A phenylalanine on one of the target's helices lay at the heart of this binding site, where side chains from several parts of the binder converged on its ring. The target was a DinB family protein from Bacillales, and the binder was an 89-residue minibinder. All structures and outcomes described here were computed, and none comes from a binding measurement.

Target sequence: MYELKLIETYKTDLEKYSVEQLRYSPAVEAWSISQVYDHVIVVAHEYLDQVDTCATLKTKQKSGKTDFGEQLFKRGSFPAIKIKLPDELNAPPSNIDSKEFLQNRLTELSERMKILRETAAESNREYKIKHGGFGWLNAQEWYDLIGMHFRHHTRQIEETNKSNRSE

Starting binder: MRVVLDSRSSIEEFRERGKELLPENSEFADAFANILDEYMEESEEDPDSGIRIYATLEGNDLEVEIEIFYEDEVVEDLLRDLREFLRGF

Predicted structure:
Amino acid sequence: MYELKLIETYKTDLEKYSVEQLRYSPAVEAWSISQVYDHVIVVAHEYLDQVDTCATLKTKQKSGKTDFGEQLFKRGSFPAIKIKLPDELNAPPSNIDSKEFLQNRLTELSERMKILRETAAESNREYKIKHGGFGWLNAQEWYDLIGMHFRHHTRQIEETNKSNRSE
Amino acid sequence: MRVVLDSRSSIEEFRERGKELLPENSEFADAFANILDEYMEESEEDPDSGIRIYATLEGNDLEVEIEIFYEDEVVEDLLRDLREFLRGF
Repeated sequence: MYELKLIETYKTDLEKYSVEQLRYSPAVEAWSISQVYDHVIVVAHEYLDQVDTCATLKTKQKSGKTDFGEQLFKRGSFPAIKIKLPDELNAPPSNIDSKEFLQNRLTELSERMKILRETAAESNREYKIKHGGFGWLNAQEWYDLIGMHFRHHTRQIEETNKSNRSE
Repeated sequence: MRVVLDSRSSIEEFRERGKELLPENSEFADAFANILDEYMEESEEDPDSGIRIYATLEGNDLEVEIEIFYEDEVVEDLLRDLREFLRGF
């Protein structure tokens, strides 16, 4: 499964970083690699929570995705935009987790994704939860966001790695 | 570009200027503007009554700042939608 391979890549790459590299912020208010890891793990669990919720619904939703959501899913990728949010919308990701802790969190996420994969595939496609920007998404669509989101932030990690090497 | 998003005209300005500044990501400007248009419809055309939103767009970087004067159900719905949409980027 492609999403699970992405998580294994994150775990393999994590072992390659020194603690200094992991904590390095390439600019004021830019996320470190550790913060990107924390962010993608937290958001993935939030998407999986919506997978669970969709599976418990009893009322069909006729509304679909927004135009942006349709384009996102057609492409299978997030656009290359970076957003700085105020704390009211997004608390800063953790920059204090150890490699061992991040590895354990990635393993836990991977196990949860394996368990919920069938739930997402078998859920009624008309049982949906609204995403603020993408519109009404069924369980499989919420699940599919995880891989897209990991790929999106992979670009950010690659830029941070360039900054580390350019010293 | 820095814009205060407090009216249909300022939201439309952001939509159009965002398309010019982000030609490969014009859909993003539309999506952001659509969330705010929905809020404007629910707030009876007075978004400043509970919340004010500032958007600064430079290249592919967007900075959002928020002033909350009071929270009602409409403002809470807007914040939830913005968080879900913007947090993924």

That phenylalanine was target F68. In the starting model, the binder's second helix lay against it, while the binder's third strand paired with target K82 and K84 through backbone hydrogen bonds. The binder's third helix and short tail reached target E46, L89 and a group of histidines. Each step made one or more replacements in the best design so far and was judged against it.

The first step combined A31Y, D81S and F89V, and the design underperformed badly in silico. Binder A31 had touched target F68, binder D81 had lain against target G132, and the binder's terminal F89 had nestled among target F68, F78, P79, I81 and I83. The variant could not be placed reliably on the target, so its contacts and the replacement responsible remained unknown.

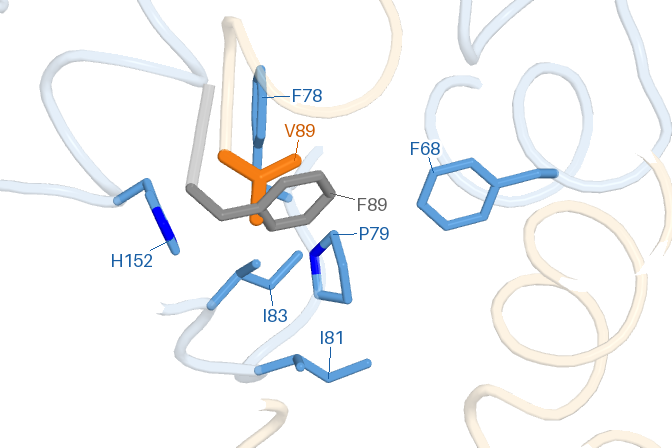
F89V beside target F68, F78, P79, I81, I83 and H152, with the old side chain gray, the new one orange and target residues blue. Dashes in these pictures mark polar contacts in a single prediction; only those that persist from model to model count as bonds in the text.

I66V left predicted affinity about the same. On the binder's third strand, isoleucine had touched target P86 and L89, whereas the shorter valine touched target E88 and L89. Either branched hydrophobic side chain apparently served against this loop. The starting design stayed in place.

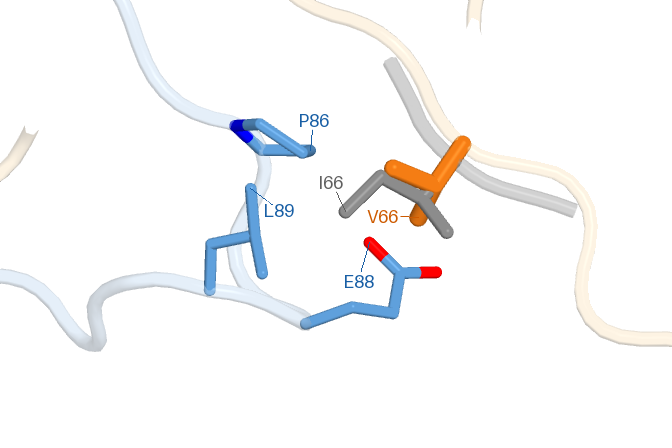
I66V with target P86, E88 and L89.

With D61Y and F89Q together, the modelled interface was no better or worse. Binder D61 had only grazed target K82, while tyrosine lay against both K82 and K84. Glutamine at the binder's end still touched target P79 and I83 but gave up the other packing and the backbone hydrogen bond to target H152. A gain may have offset a loss, though neither replacement was tested alone. The pair was not kept.

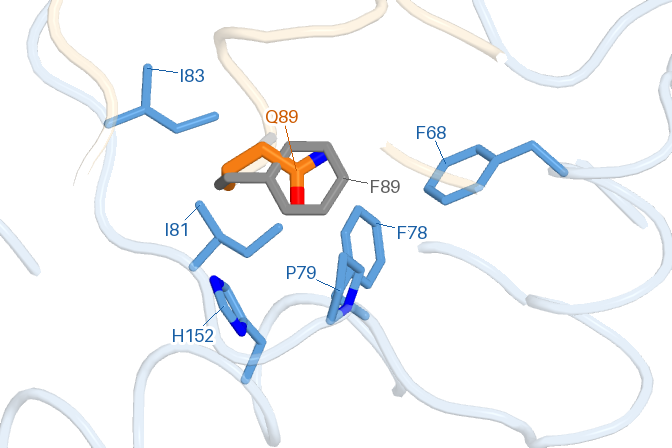
F89Q with target F68, F78, P79, I81, I83 and H152.

Next came I11V and E27A, which made little difference in silico. Position 11, in the binder's first helix, had no lasting target contact with either side chain. In the second helix, E27 had touched target F68 and Q71 and formed a salt bridge with target R75, while alanine retained only F68. Neither replacement was adopted.

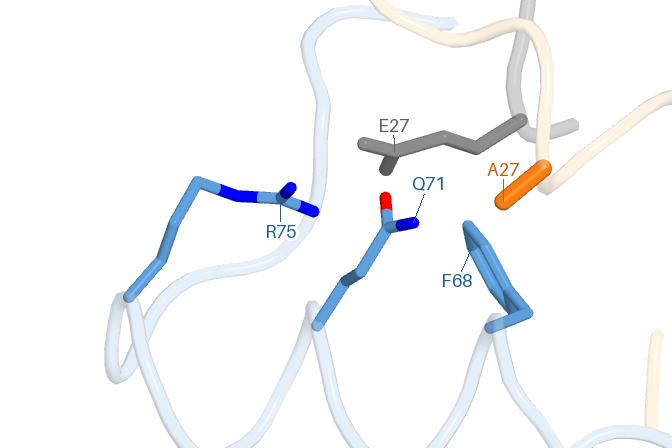
E27A with target F68, Q71 and R75.

N25V with E27T also left the modelled interaction essentially unchanged. Binder loop position 25 merely brushed the target before and after. Threonine stayed against target F68 and Q71 and hydrogen-bonded to Q71, while binder E24 took over the salt bridge to target R75. A neighboring acid could thus stand in for the lost one, but the design was not retained.

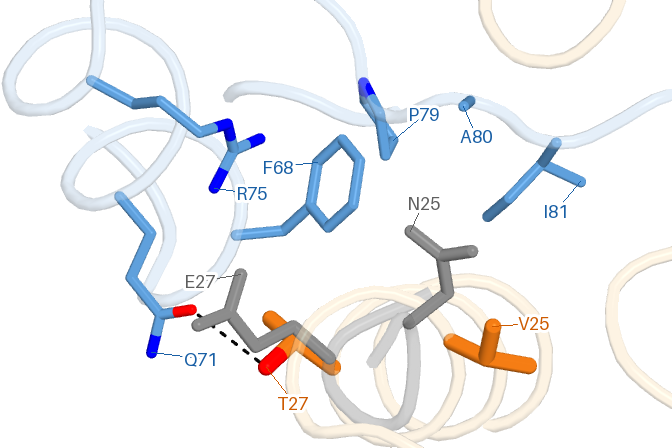
E27T and N25V with target F68, Q71, R75, P79, A80 and I81.

E27A on its own had no appreciable effect on predicted affinity and was set aside. Again the alanine touched only target F68. With the replacement isolated, the salt bridge to target R75 looked dispensable, as exposed ion pairs often are because water solvates the separated charges well.

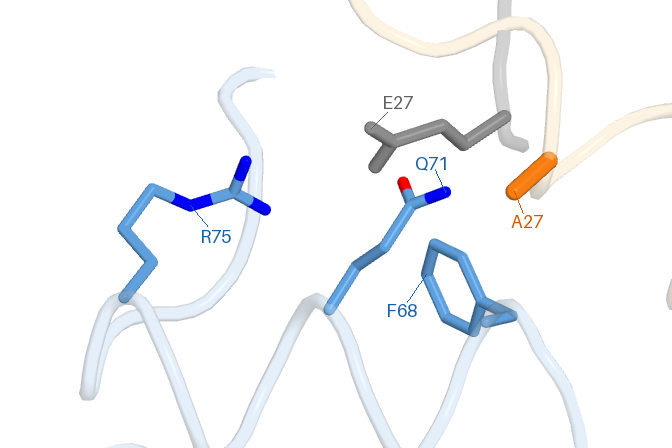
E27A with target F68, Q71 and R75.

After I35Y, the modelled interface deteriorated. This isoleucine in the binder's second helix had skimmed target G132 and G133, but tyrosine found no consistent contact and the binder shifted. Despite new contacts from binder E24 and N25, binder F28 left target I83, binder E38 lost its salt bridge to target K130, and binder N60 lost its backbone pairing with target K82. The ring probably did not fit, and I35 stayed.

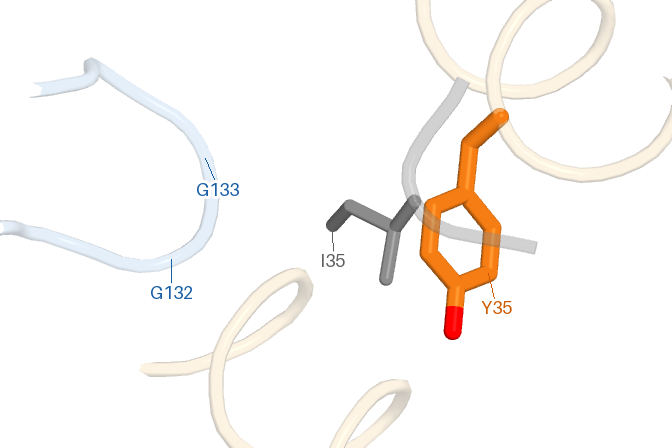
I35Y with target G132 and G133.

R87I was predicted to bind more tightly. At the end of the binder's third helix, arginine had formed a salt bridge with target E46 and a hydrogen bond with target N90. Isoleucine gave up both, yet packed against target L85 and N90, and its backbone hydrogen-bonded to target H149 as well as H39. A compact hydrophobic side chain plausibly suited this spot better than a long, flexible, charged one. This became the best design so far.

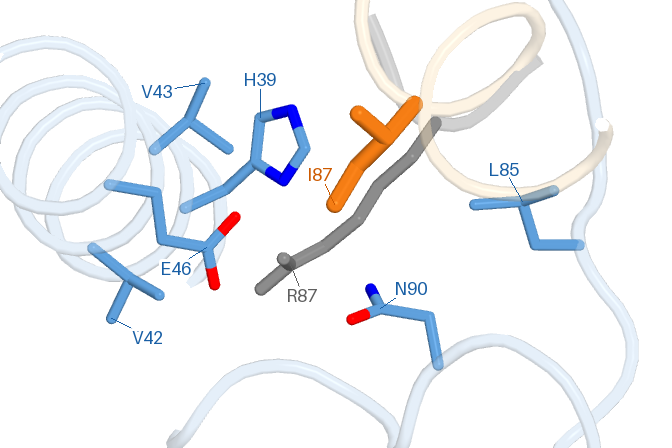
R87I with target H39, V42, V43, E46, L85 and N90.

Pairing L62M with F85L neither raised nor lowered predicted affinity. Methionine preserved the binder strand's backbone bonds to target K82 and K84 but lost the packing against target I83. In the binder's third helix, leucine kept target F68 and G133 and let go of F134, suggesting that an aromatic ring was not essential there. Both were left behind.

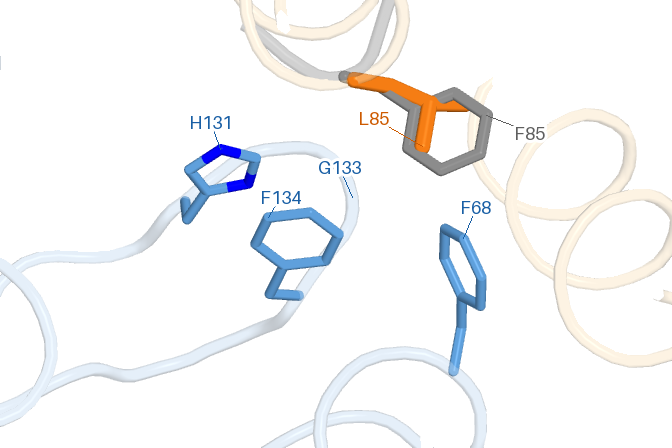
F85L with target F68, H131, G133 and F134.

E84Q performed about as well in silico as the best design so far. Glutamine in the binder's third helix reproduced the glutamate's packing on target H131 and its hydrogen bonds with H131 and the backbone of G132. Shape and hydrogen bonding seemed to matter more than the negative charge. E84 remained.

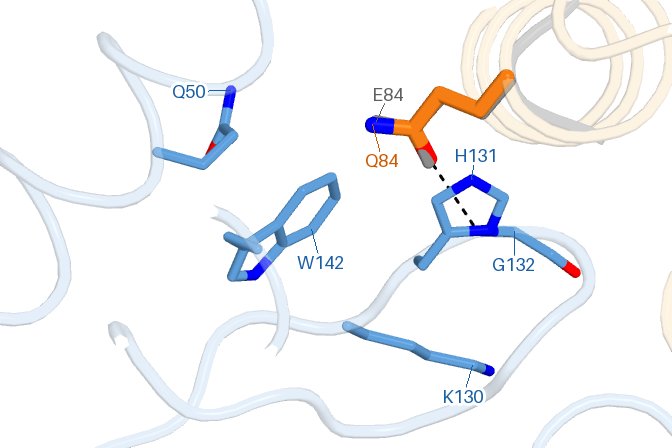
E84Q with target Q50, K130, H131, G132 and W142.

When R83S, G88T and F89L were introduced, predicted affinity decreased sharply. Binder R83 had formed a salt bridge with target E46 and a hydrogen bond to the backbone of target L89, and serine was too short for either. In the binder's tail, threonine added packing on target F78 and F134, while leucine lost target F68 and I81. The missing arginine was a plausible cause, but could not be separated from the tail changes. All were discarded.

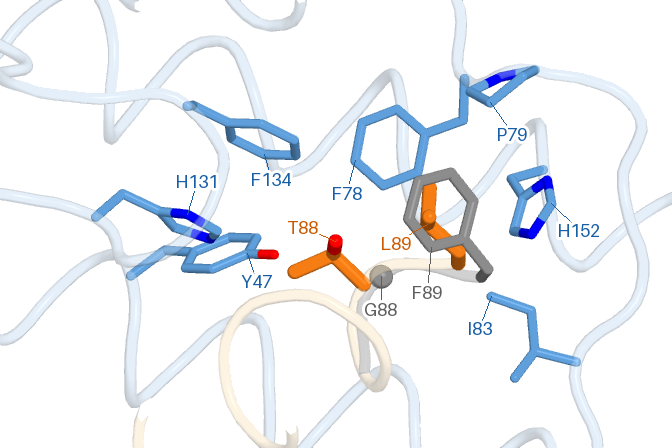
F89L and G88T with target Y47, F78, P79, I83, H131, F134 and H152.

L82H, R83H and F85M, all in the binder's third helix, made the modelled interaction much weaker. Position 82 only grazed the target either way. Histidine at 83 hydrogen-bonded to target E46 but lacked the arginine's salt bridge and its hold on target L89. Methionine kept target F68 and G133, exchanging F134 for H131 and G132. Suspicion again fell on position 83, although a polar replacement for L82 might also have unsettled the helix. None was kept.

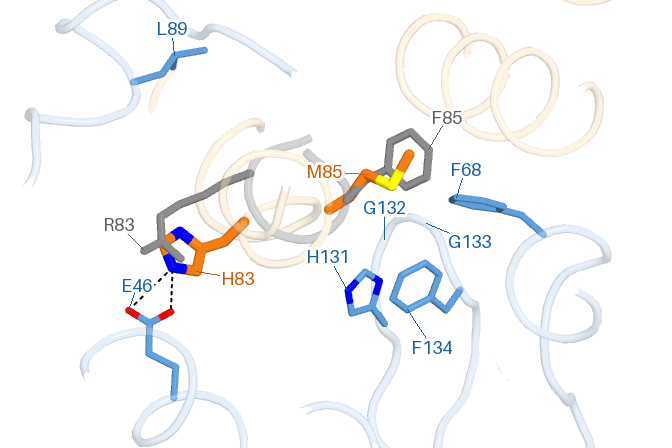
F85M and R83H with target E46, F68, L89, H131, G132, G133 and F134.

The third-strand replacements L62M, E63N and I66F left predicted binding roughly level. Methionine maintained the leucine's contacts. Asparagine lost the salt bridge to target K84 but also removed a negative charge near target E29, changes that may have cancelled. Phenylalanine added target E88 to P86 and L89. The strand appeared tolerant while its backbone pairing held, and the best design so far stood.

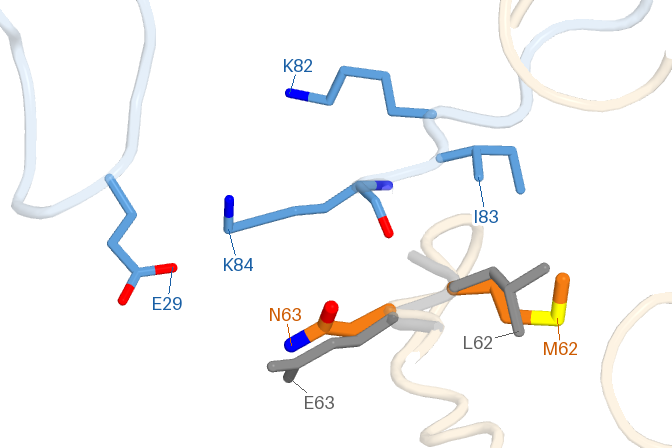
L62M and E63N with target E29, K82, I83 and K84.

A design carrying V64E, R83L and E84R was predicted to bind far more weakly. The binder moved, and its strand pairing slipped: glutamate at 64 left target P86 and bonded to the backbone of target K82 instead of K84, while binder N60 and L62 lost their bonds to K82. Leucine at 83 kept only the packing on target L89, and arginine at 84 lost target H131 and G132. Any of these could have contributed, and all were dropped.

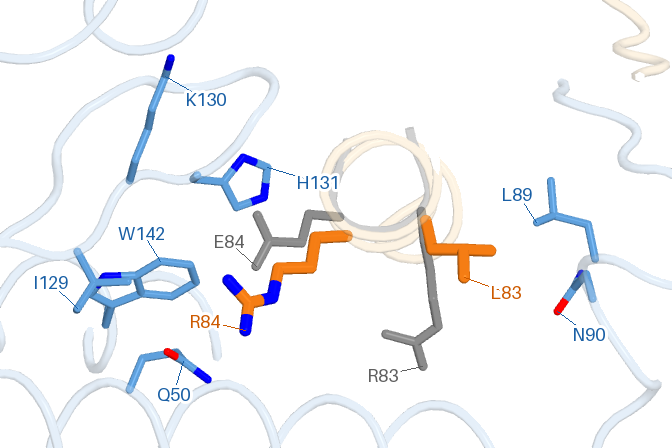
E84R and R83L with target Q50, L89, N90, I129, K130, H131 and W142.

With P23S, D61Q and F85L, the modelled interface improved. Binder loop position 23 stayed clear of the target. Glutamine at 61 packed on target K82, which aspartate had hardly reached, and leucine at 85 again held target F68 and G133 without F134. These modest contact changes did not clearly explain the gain, and no single replacement could be credited. All three were carried forward.

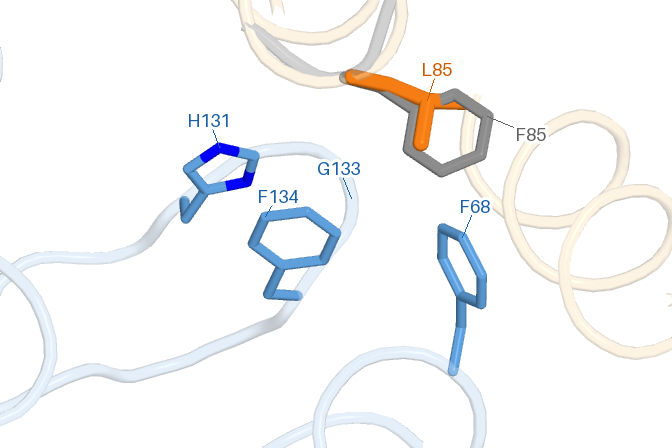
F85L with target F68, H131, G133 and F134.

E27K and G88P together outperformed that design in silico. Lysine kept the glutamate's packing on target D67, F68 and Q71 but not its hydrogen bond to Q71. In the binder's tail, glycine had offered a backbone bond to target H149; proline retained it, added one to H153, and packed on target F78 and H149. Proline restricts the backbone and may have steadied the tail, though its effect was not isolated. The pair joined the best design so far.

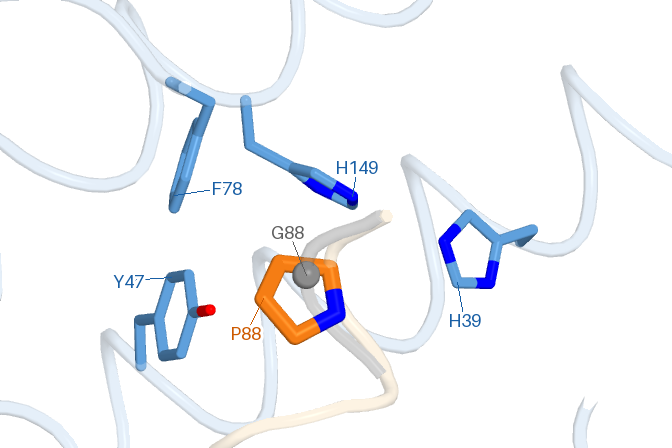
G88P with target H39, Y47, F78 and H149.

N60L produced no clear change in predicted affinity and was not taken up. This binder loop residue bonded to target K82 through backbone atoms, which leucine supplied just as asparagine had.

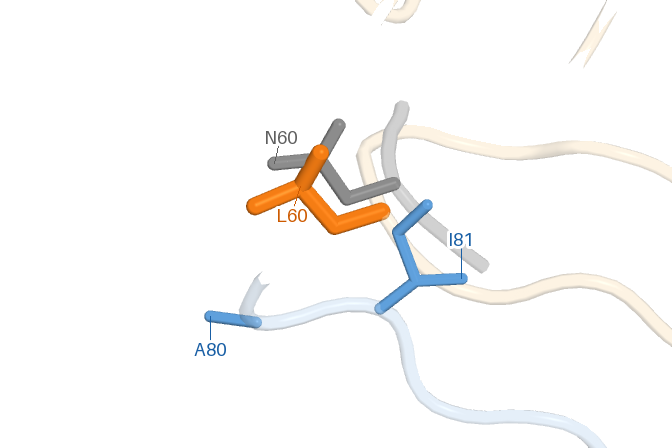
N60L with target A80 and I81.

K27W weakened the modelled interaction. Tryptophan touched target F68 and Q71 but not D67, and binder E24 lost its backbone bond to target R75. Since alanine and threonine had been tolerated at this position earlier, the bulky ring was a likelier problem than the missing charge. Lysine stayed.

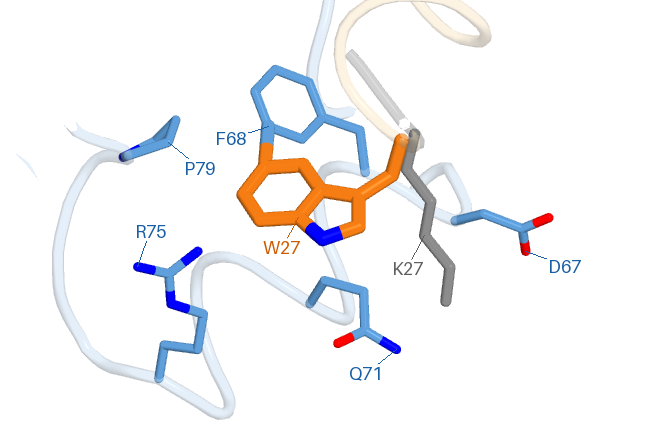
K27W with target D67, F68, Q71, R75 and P79.

The best design overall carried P23S, E27K, D61Q, F85L, R87I and G88P. It had a confidently modelled interface and far outperformed the starting binder in silico.

Final binder: MRVVLDSRSSIEEFRERGKELLSENSKFADAFANILDEYMEESEEDPDSGIRIYATLEGNQLEVEIEIFYEDEVVEDLLRDLRELLIPF

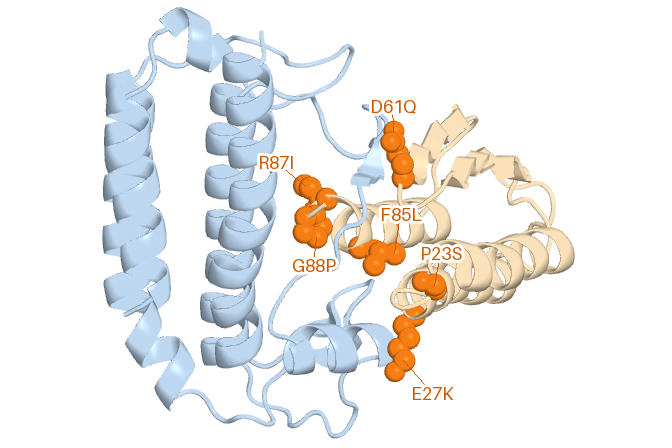
The final complex, with the target pale blue, the binder pale orange and side chains that differ from the start shown as orange spheres.

For this target, the predictions favored hydrophobic cover of target F68, I81 and I83, shared among binder F28, A31, L85, L86 and F89, although some of these positions were never varied alone. They favored backbone pairing of binder positions 60, 62 and 64 with target K82 and K84, and a hydrophobic residue at binder 66 against target L89. Near the binder's end, they favored arginine at 83 for target E46, glutamate or glutamine at 84 for target H131 and G132, and isoleucine at 87 against target V43 and L85. Proline at binder 88, with its backbone bonded to the target histidines, belonged to an improved pair.

The predictions argued against tyrosine at binder 35, tryptophan at binder 27 and combinations that disturbed the strand pairing. Every design lacking binder R83 fared much worse in silico, though always with other replacements present. Salt bridges were best judged individually, since the one from binder 27 was dispensable and the one from binder 87 was profitably traded for hydrophobic packing.